# Substitutions in a minibinder against a TfoX N-terminal domain protein

Target, a TfoX N-terminal domain-containing protein from Bacteroidota: MAINQSQLDFIIDQLDGIGEFTHKRMFGGVGFFKDGIMFALLGNGIFNLRVDETNQEDFSAYGMKRFLATEEKKGLPYYEVPVDILEDKDQLTEWALKAFEVAVINKKK

Starting binder, 76 residues: MSVKERVKAKFKKFGFDPENFPDATTEEEALEAILMEGIARENVDLVKRVLEEAKGNPKLVKDLKDFLDYFGFSLN

Predicted structure:
């Protein structure tokens, strides 16, 4: 099953503090876009935020992993969002806006 | 061939098991999934092969290049 609508609806509601964003179905999941820049994805039932060296330690401190990472592959620059953060709108807002900032910086490169 | 058979053949052409990609139901979606695998593996040659495979479809090429941007992947 590619997308759980109840899960998607919950994520959209939890993100209402970041201002305007859009989402669209892609690559068997959902991409989340602010100002036309992808900052998050829902894949394999897992909600992930964009990371780089400035924020990835926040995720790894919770034991989270890069999306699609294995022993043989690095994975994508998106980390699973811990449940404690996903369920706390204020913290999710902080983490998601940082992820957007990361995505903006990487798009300019 | 049916759409399902063409999708499976696409994955096999690039060395992937289609059973690991149940959400890819079109050839375009298969190429998108293979692109993501190339990115996750940091495999520039695989990514270039996917783009070459798509070259007869300019809309798909644009979408795949947009994915490279979404995932911060450089072909240089």

The site combines a largely hydrophobic strand surface (target M26, F33, M38, L41 and Y78) with a loop running through target K73 to P77. Target K24, R50 and K107 add positive charge. The binder sets helix 4 against the strands and helix 2 along the loop. All structures and binding outcomes here are computed predictions, with no measurements behind them.

Each mutant is made from, and compared with, the baseline, meaning the best design so far. Substitutions are always in the binder.

## 1. I39->Y

I39, in helix 2, rests against target L76. With tyrosine here, the mutant is a far poorer predicted binder, and the starting design remains the baseline. No reliable bound arrangement emerges, so new contacts cannot be assigned. The larger ring may not fit beside the target loop.

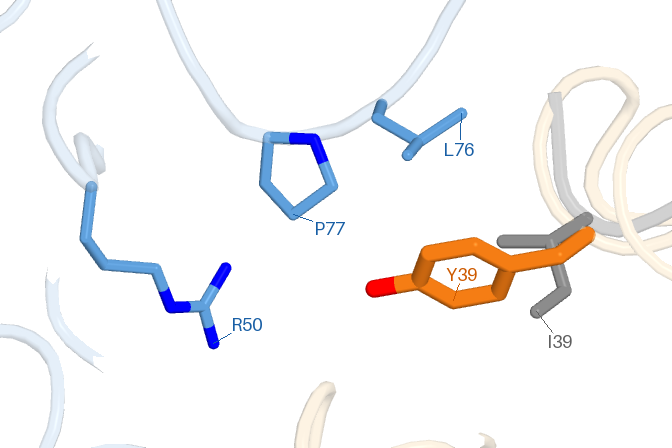
I39->Y near target R50, L76 and P77, with the old side chain in gray, the new one in orange and target residues in blue. In every panel, a dashed line is a polar contact in that particular model; only those that persist from model to model count as bonds in the text.

## 2. K55->E

K55 sits in helix 3 and has no lasting contact with the target. Reversing its charge leaves predicted binding about the same, and the substitution is not kept. Glutamate also makes no steady contact, which probably explains the indifference.

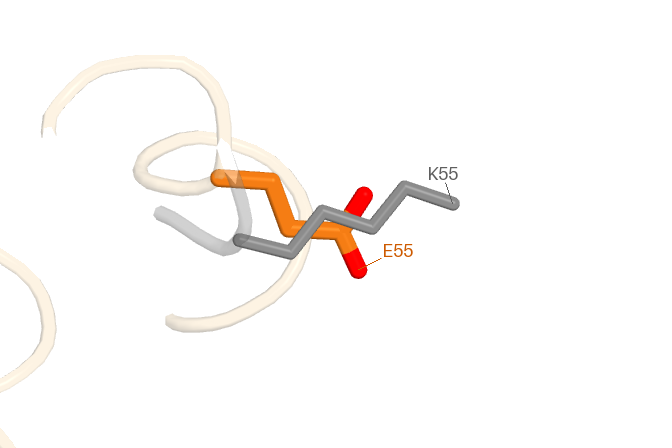
K55->E, with no target residue close enough to be drawn.

## 3. Y70->I

Y70, in helix 4, hydrogen-bonds to target K24 and lies against M26, F33 and M38, while its backbone bonds to target R50 and Y78. The isoleucine mutant is predicted to bind much more weakly and is dropped. It cannot be placed on the target with confidence. A short, branched side chain probably offers neither the reach nor the polar tip that suit this patch.

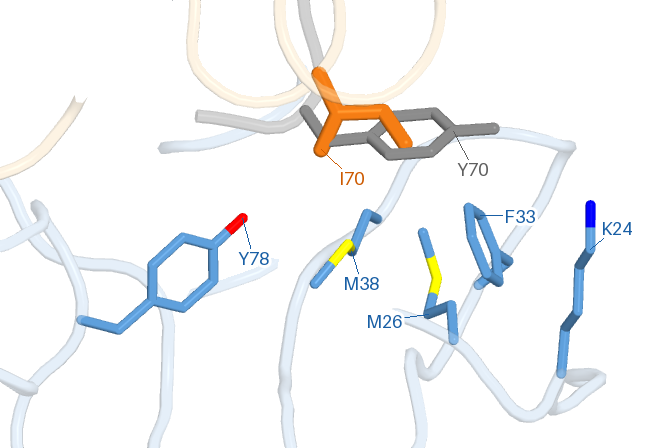
Y70->I with target K24, M26, F33, M38 and Y78.

## 4. G72->D

G72, in the loop after helix 4, only grazes target R50. Predicted binding is essentially unchanged with aspartate, so glycine stays. D72 forms a salt bridge with target R50, but the backbone of binder Y70 loses its hydrogen bond to that arginine. The gain and loss may cancel.

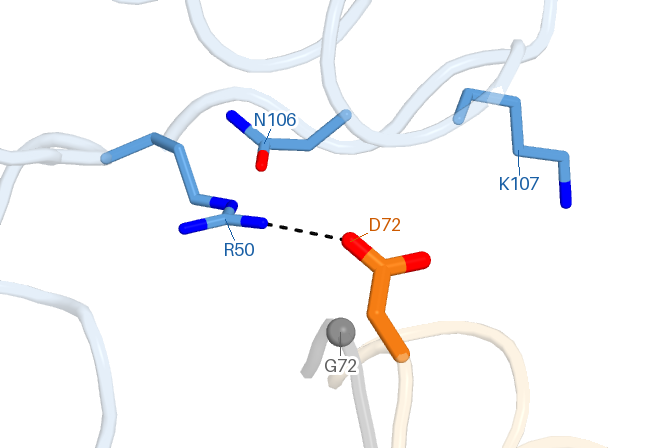
G72->D with target R50, N106 and K107.

## 5. E37->Q

E37, in helix 2, forms a salt bridge with target K73. Glutamine gives a poorer predicted binder, and the baseline stands. Q37 has no steady target contact. Elsewhere, binder A40 gains contact with target L76 and binder Y70 loses its backbone bond to target R50. Since glutamine is close to glutamate in size, the missing charge is the likely cause.

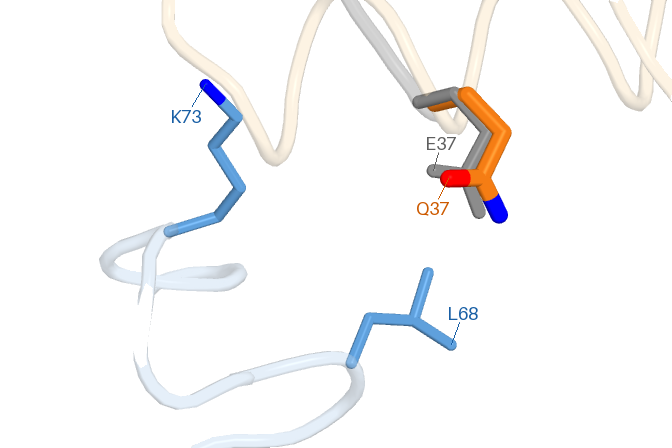
E37->Q with target L68 and K73.

## 6. F67->L

F67, in helix 4, presses against target M26. The leucine mutant is predicted to bind more weakly and is set aside. L67 only brushes target M26 and F27, suggesting that it is too small to cover the surface the ring reaches.

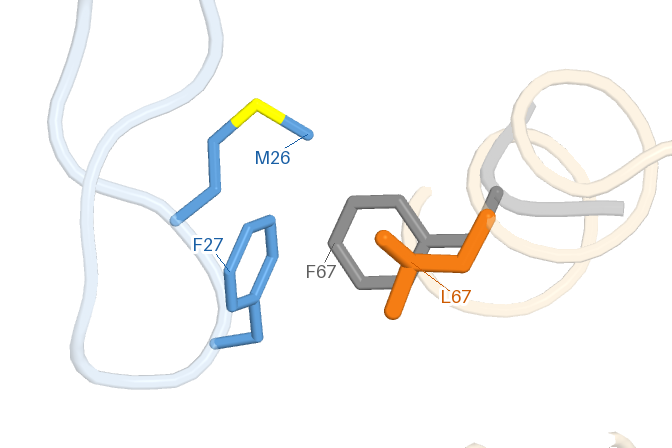
F67->L with target M26 and F27.

## 7. G72->S

This substitution returns to the loop glycine and its faint contact with target R50. The mutant is a better predicted binder and becomes the baseline. S72 hydrogen-bonds to target R50 and to the backbone of target N106, and binder Y70 keeps its bonds. The small hydroxyl group seems to add polar contacts without displacing existing ones.

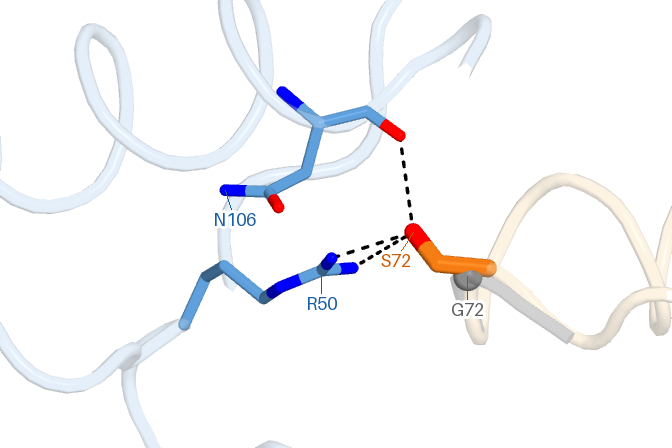
G72->S with target R50 and N106.

## 8. S72->A

Alanine removes the hydroxyl from S72, the residue bonded to target R50 and N106. Predicted binding is much weaker, so serine stays. A72 makes only marginal contact with target R50, and binder Y70 loses its hydrogen bond to target K24. This supports the idea that serine's benefit comes from its hydroxyl, beyond simply replacing a flexible glycine.

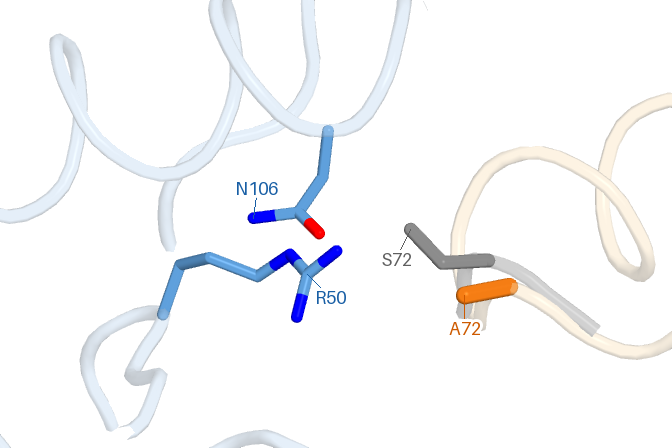
S72->A with target R50 and N106.

## 9. S72->E

Here a longer, charged side chain replaces the serine that links target R50 and the N106 backbone. The result is a poorer predicted binder, which is not carried forward. E72 forms a salt bridge with target R50 and leans on N106 without bonding to its backbone. Binder F71 gains contact with target M26, while binder Y70 loses its backbone bond to target Y78. As with aspartate, pairing charges appears to come at a cost to neighboring hydrogen bonds.

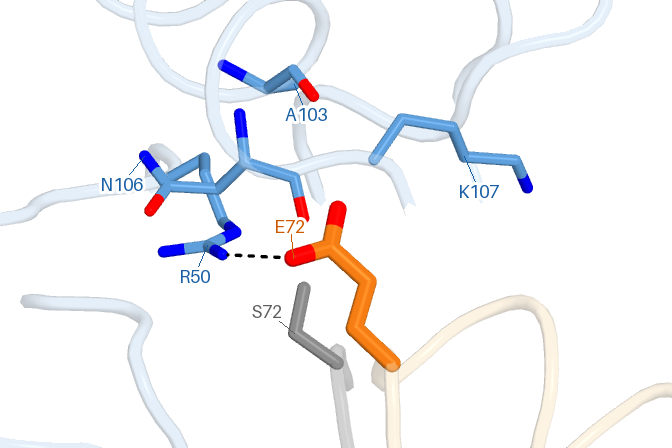
S72->E with target R50, A103, N106 and K107.

## 10. F71->M

F71, at the end of helix 4, sits among target M38, L41, L76 and Y78. With methionine the design is predicted to bind more tightly, and the baseline now carries both S72 and M71.

M71 keeps target L76 and Y78, gives up M38 and L41, and adds P77. Target F27 also changes partners, leaving binder A24, E29 and A33 for binder L35, M36 and L64. The flexible methionine may let the binder settle so that larger hydrophobic side chains surround that ring, in which case part of the benefit arises away from the substitution.

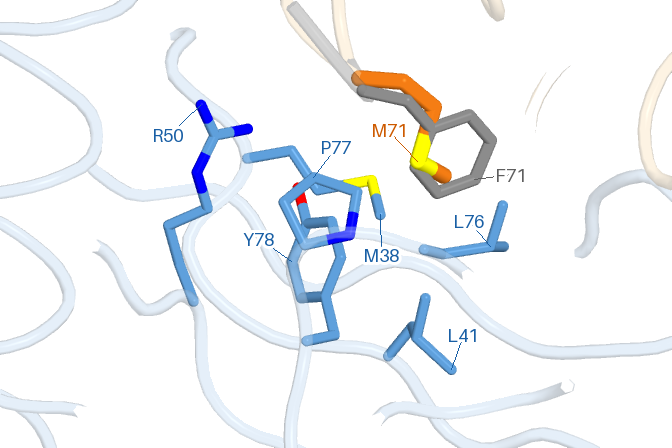
F71->M with target M38, L41, R50, L76, P77 and Y78.

## 11. L64->W

L64, in helix 4, now lies against target F27. Tryptophan makes the design a poorer predicted binder, and leucine is retained. W64 still contacts target F27, and binder A40 gains target L68. However, the salt bridge from binder D69 to target K107 disappears, as does the backbone bond from binder Y70 to target R50. The bulky ring may push helix 4 out of position.

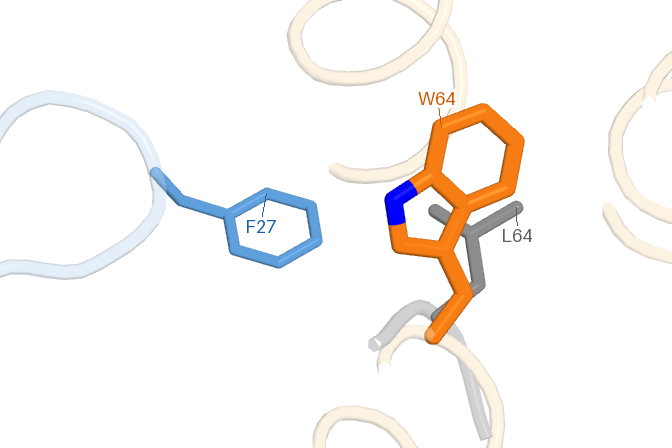
L64->W with target F27.

## 12. Y70->R

Y70 covers target M26, F33 and M38 and hydrogen-bonds to target K24. The arginine mutant is predicted to bind more weakly, leaving the baseline as it is. R70 retains contact with target F33 and M38 and the backbone bonds to R50 and Y78, but it loses M26 and puts a positive charge beside K24. Repulsion probably contributes to the loss, while the long side chain may preserve packing that isoleucine cannot.

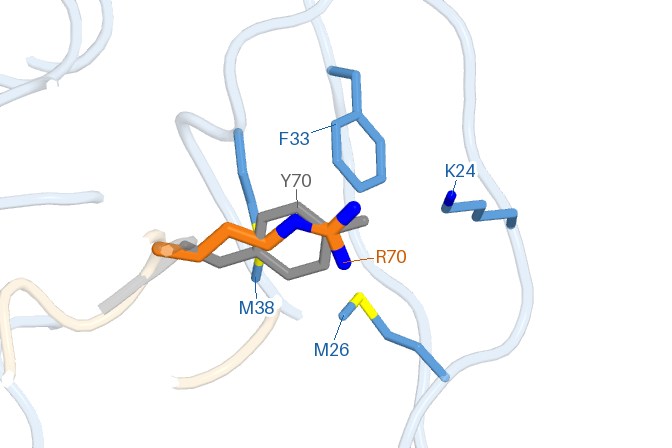
Y70->R with target K24, M26, F33 and M38.

## 13. F67->L

In the current baseline, F67 contacts both target M26 and F27. Leucine again yields a poorer predicted binder and is not kept. L67 merely skims both residues, binder L35 and L64 lose target F27, and binder Y70 loses its bond to target K24. New contacts from binder E29, E32 and M36, to target R25, the F27 backbone and L76 respectively, do not compensate. The phenylalanine ring probably helps hold this hydrophobic cluster together.

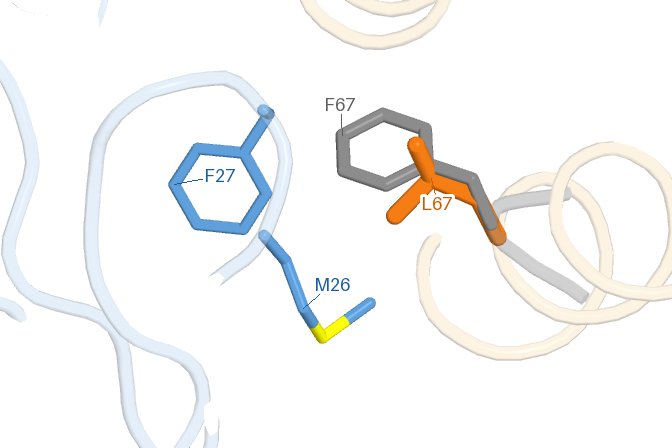
F67->L with target M26 and F27.

## 14. E37->Y

An aromatic ring takes the place of the glutamate paired with target K73. This mutant is predicted to bind more weakly, so E37 remains. Y37 rests on target L68 and the salt bridge is gone. Binder A40 also loses its backbone bonds to target K74 and G75, and binder L35 loses target F27, although binder D23 and E29 gain contacts around target R25. Together with the glutamine result, this suggests that the negative charge helps secure the target loop.

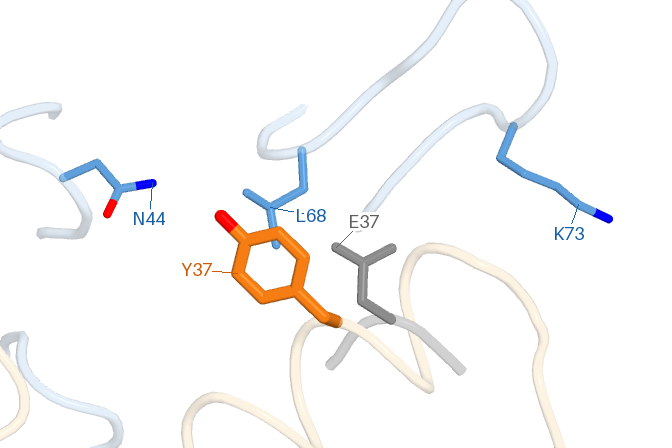
E37->Y with target N44, L68 and K73.

## 15. M71->Y

M71 nestles against target L76, P77 and Y78. Tyrosine produces a far poorer predicted binder, and methionine stays. Y71 touches target L76 and Y78 but not P77. Target F27 leaves binder L35, L64 and F67 and returns to binder E29 and A33, while binder E42 gains a salt bridge with target K74. The pattern resembles that seen with phenylalanine, so a rigid ring at position 71 may prevent the more favorable packing around target F27.

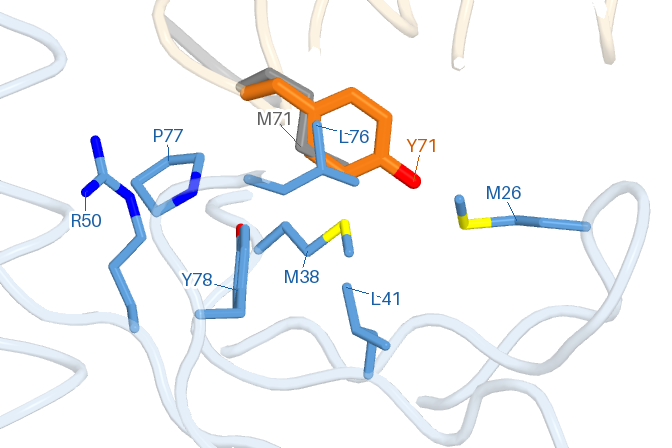
M71->Y with target M26, M38, L41, R50, L76, P77 and Y78.

## 16. D23->I

D23, in a binder loop, makes only glancing contact with target M1. The isoleucine mutant is predicted to bind about as tightly as the baseline and is not adopted. I23 likewise scarcely reaches target M1, and binder A40 gains contact with target L68. The position is probably too peripheral for this change to matter.

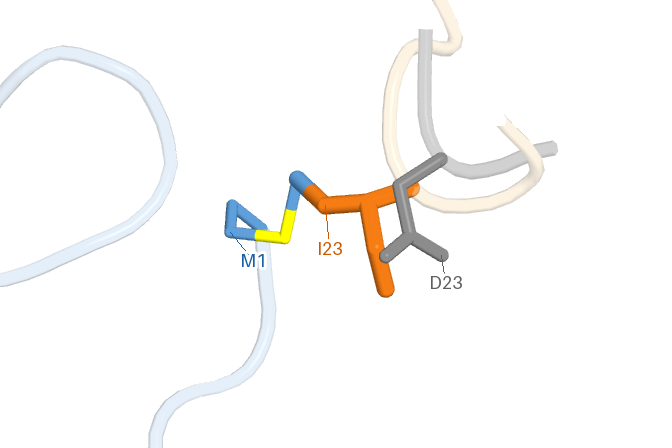
D23->I with target M1.

## 17. R41->P

R41, at the end of helix 2, lies against target K73 despite their shared positive charge. With proline, predicted binding is far weaker, and the baseline is unchanged. There is no dependable model of this complex, so contacts cannot explain the result. Proline lacks an amide hydrogen and restricts the backbone, so it may distort the helix where binder A40 bonds to the target loop.

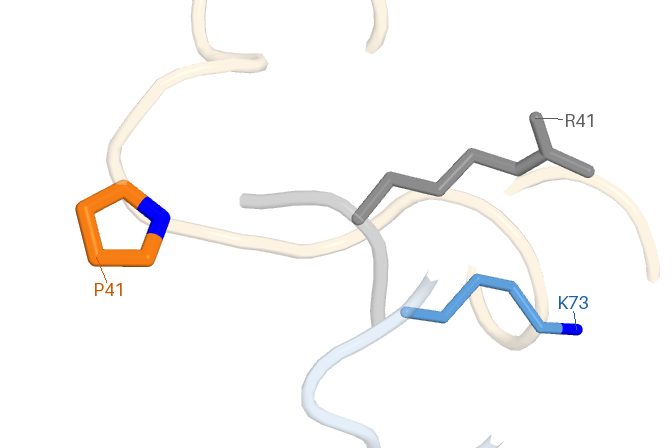
R41->P laid onto the earlier design's pose, with target K73.

## The final design

The best design is mutant 10, which carries G72->S and F71->M. It is a far better predicted binder than the starting design, and its interface is modelled with confidence.

Final sequence: MSVKERVKAKFKKFGFDPENFPDATTEEEALEAILMEGIARENVDLVKRVLEEAKGNPKLVKDLKDFLDYMSFSLN

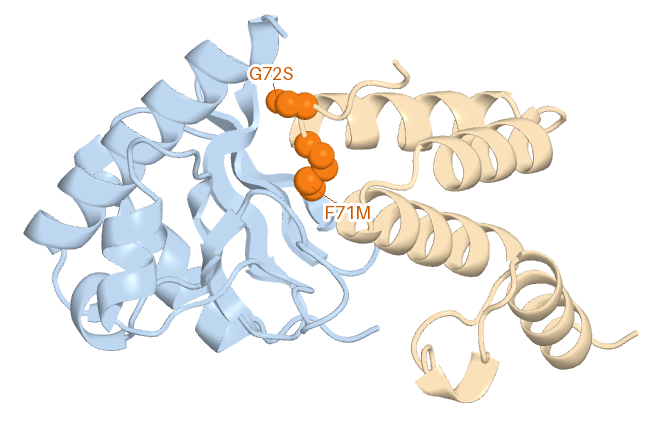
The whole final complex, with the target in pale blue, the binder in pale orange and the side chains that differ from the start as orange spheres.

## What this target wants from a binder

The predictions favor a closely fitted hydrophobic face on binder helix 4. Phenylalanine at 67 covers target M26 and F27, and tyrosine at 70 combines packing on the strands with a hydrogen bond to target K24. At 71, flexible methionine does better than either aromatic residue tried, apparently by letting binder L35, M36 and L64 gather around target F27.

Around that face, the predictions favor a small hydroxyl at binder position 72, reaching target R50 and the N106 backbone, and a negative charge at binder position 37, facing target K73. The best design also retains binder I39 against target L76, the backbone bonds from binder A40 to target K74 and G75, and the salt bridge from binder D69 to target K107, although positions 40 and 69 are untested.

In the binder, the predictions argue against large rings at 39 and 64, a smaller side chain at 67, isoleucine or arginine at 70, loss of the charge at 37 and proline at 41. An acidic residue at 72 brings no predicted gain despite its salt bridge, so a new contact should be weighed against those it disturbs.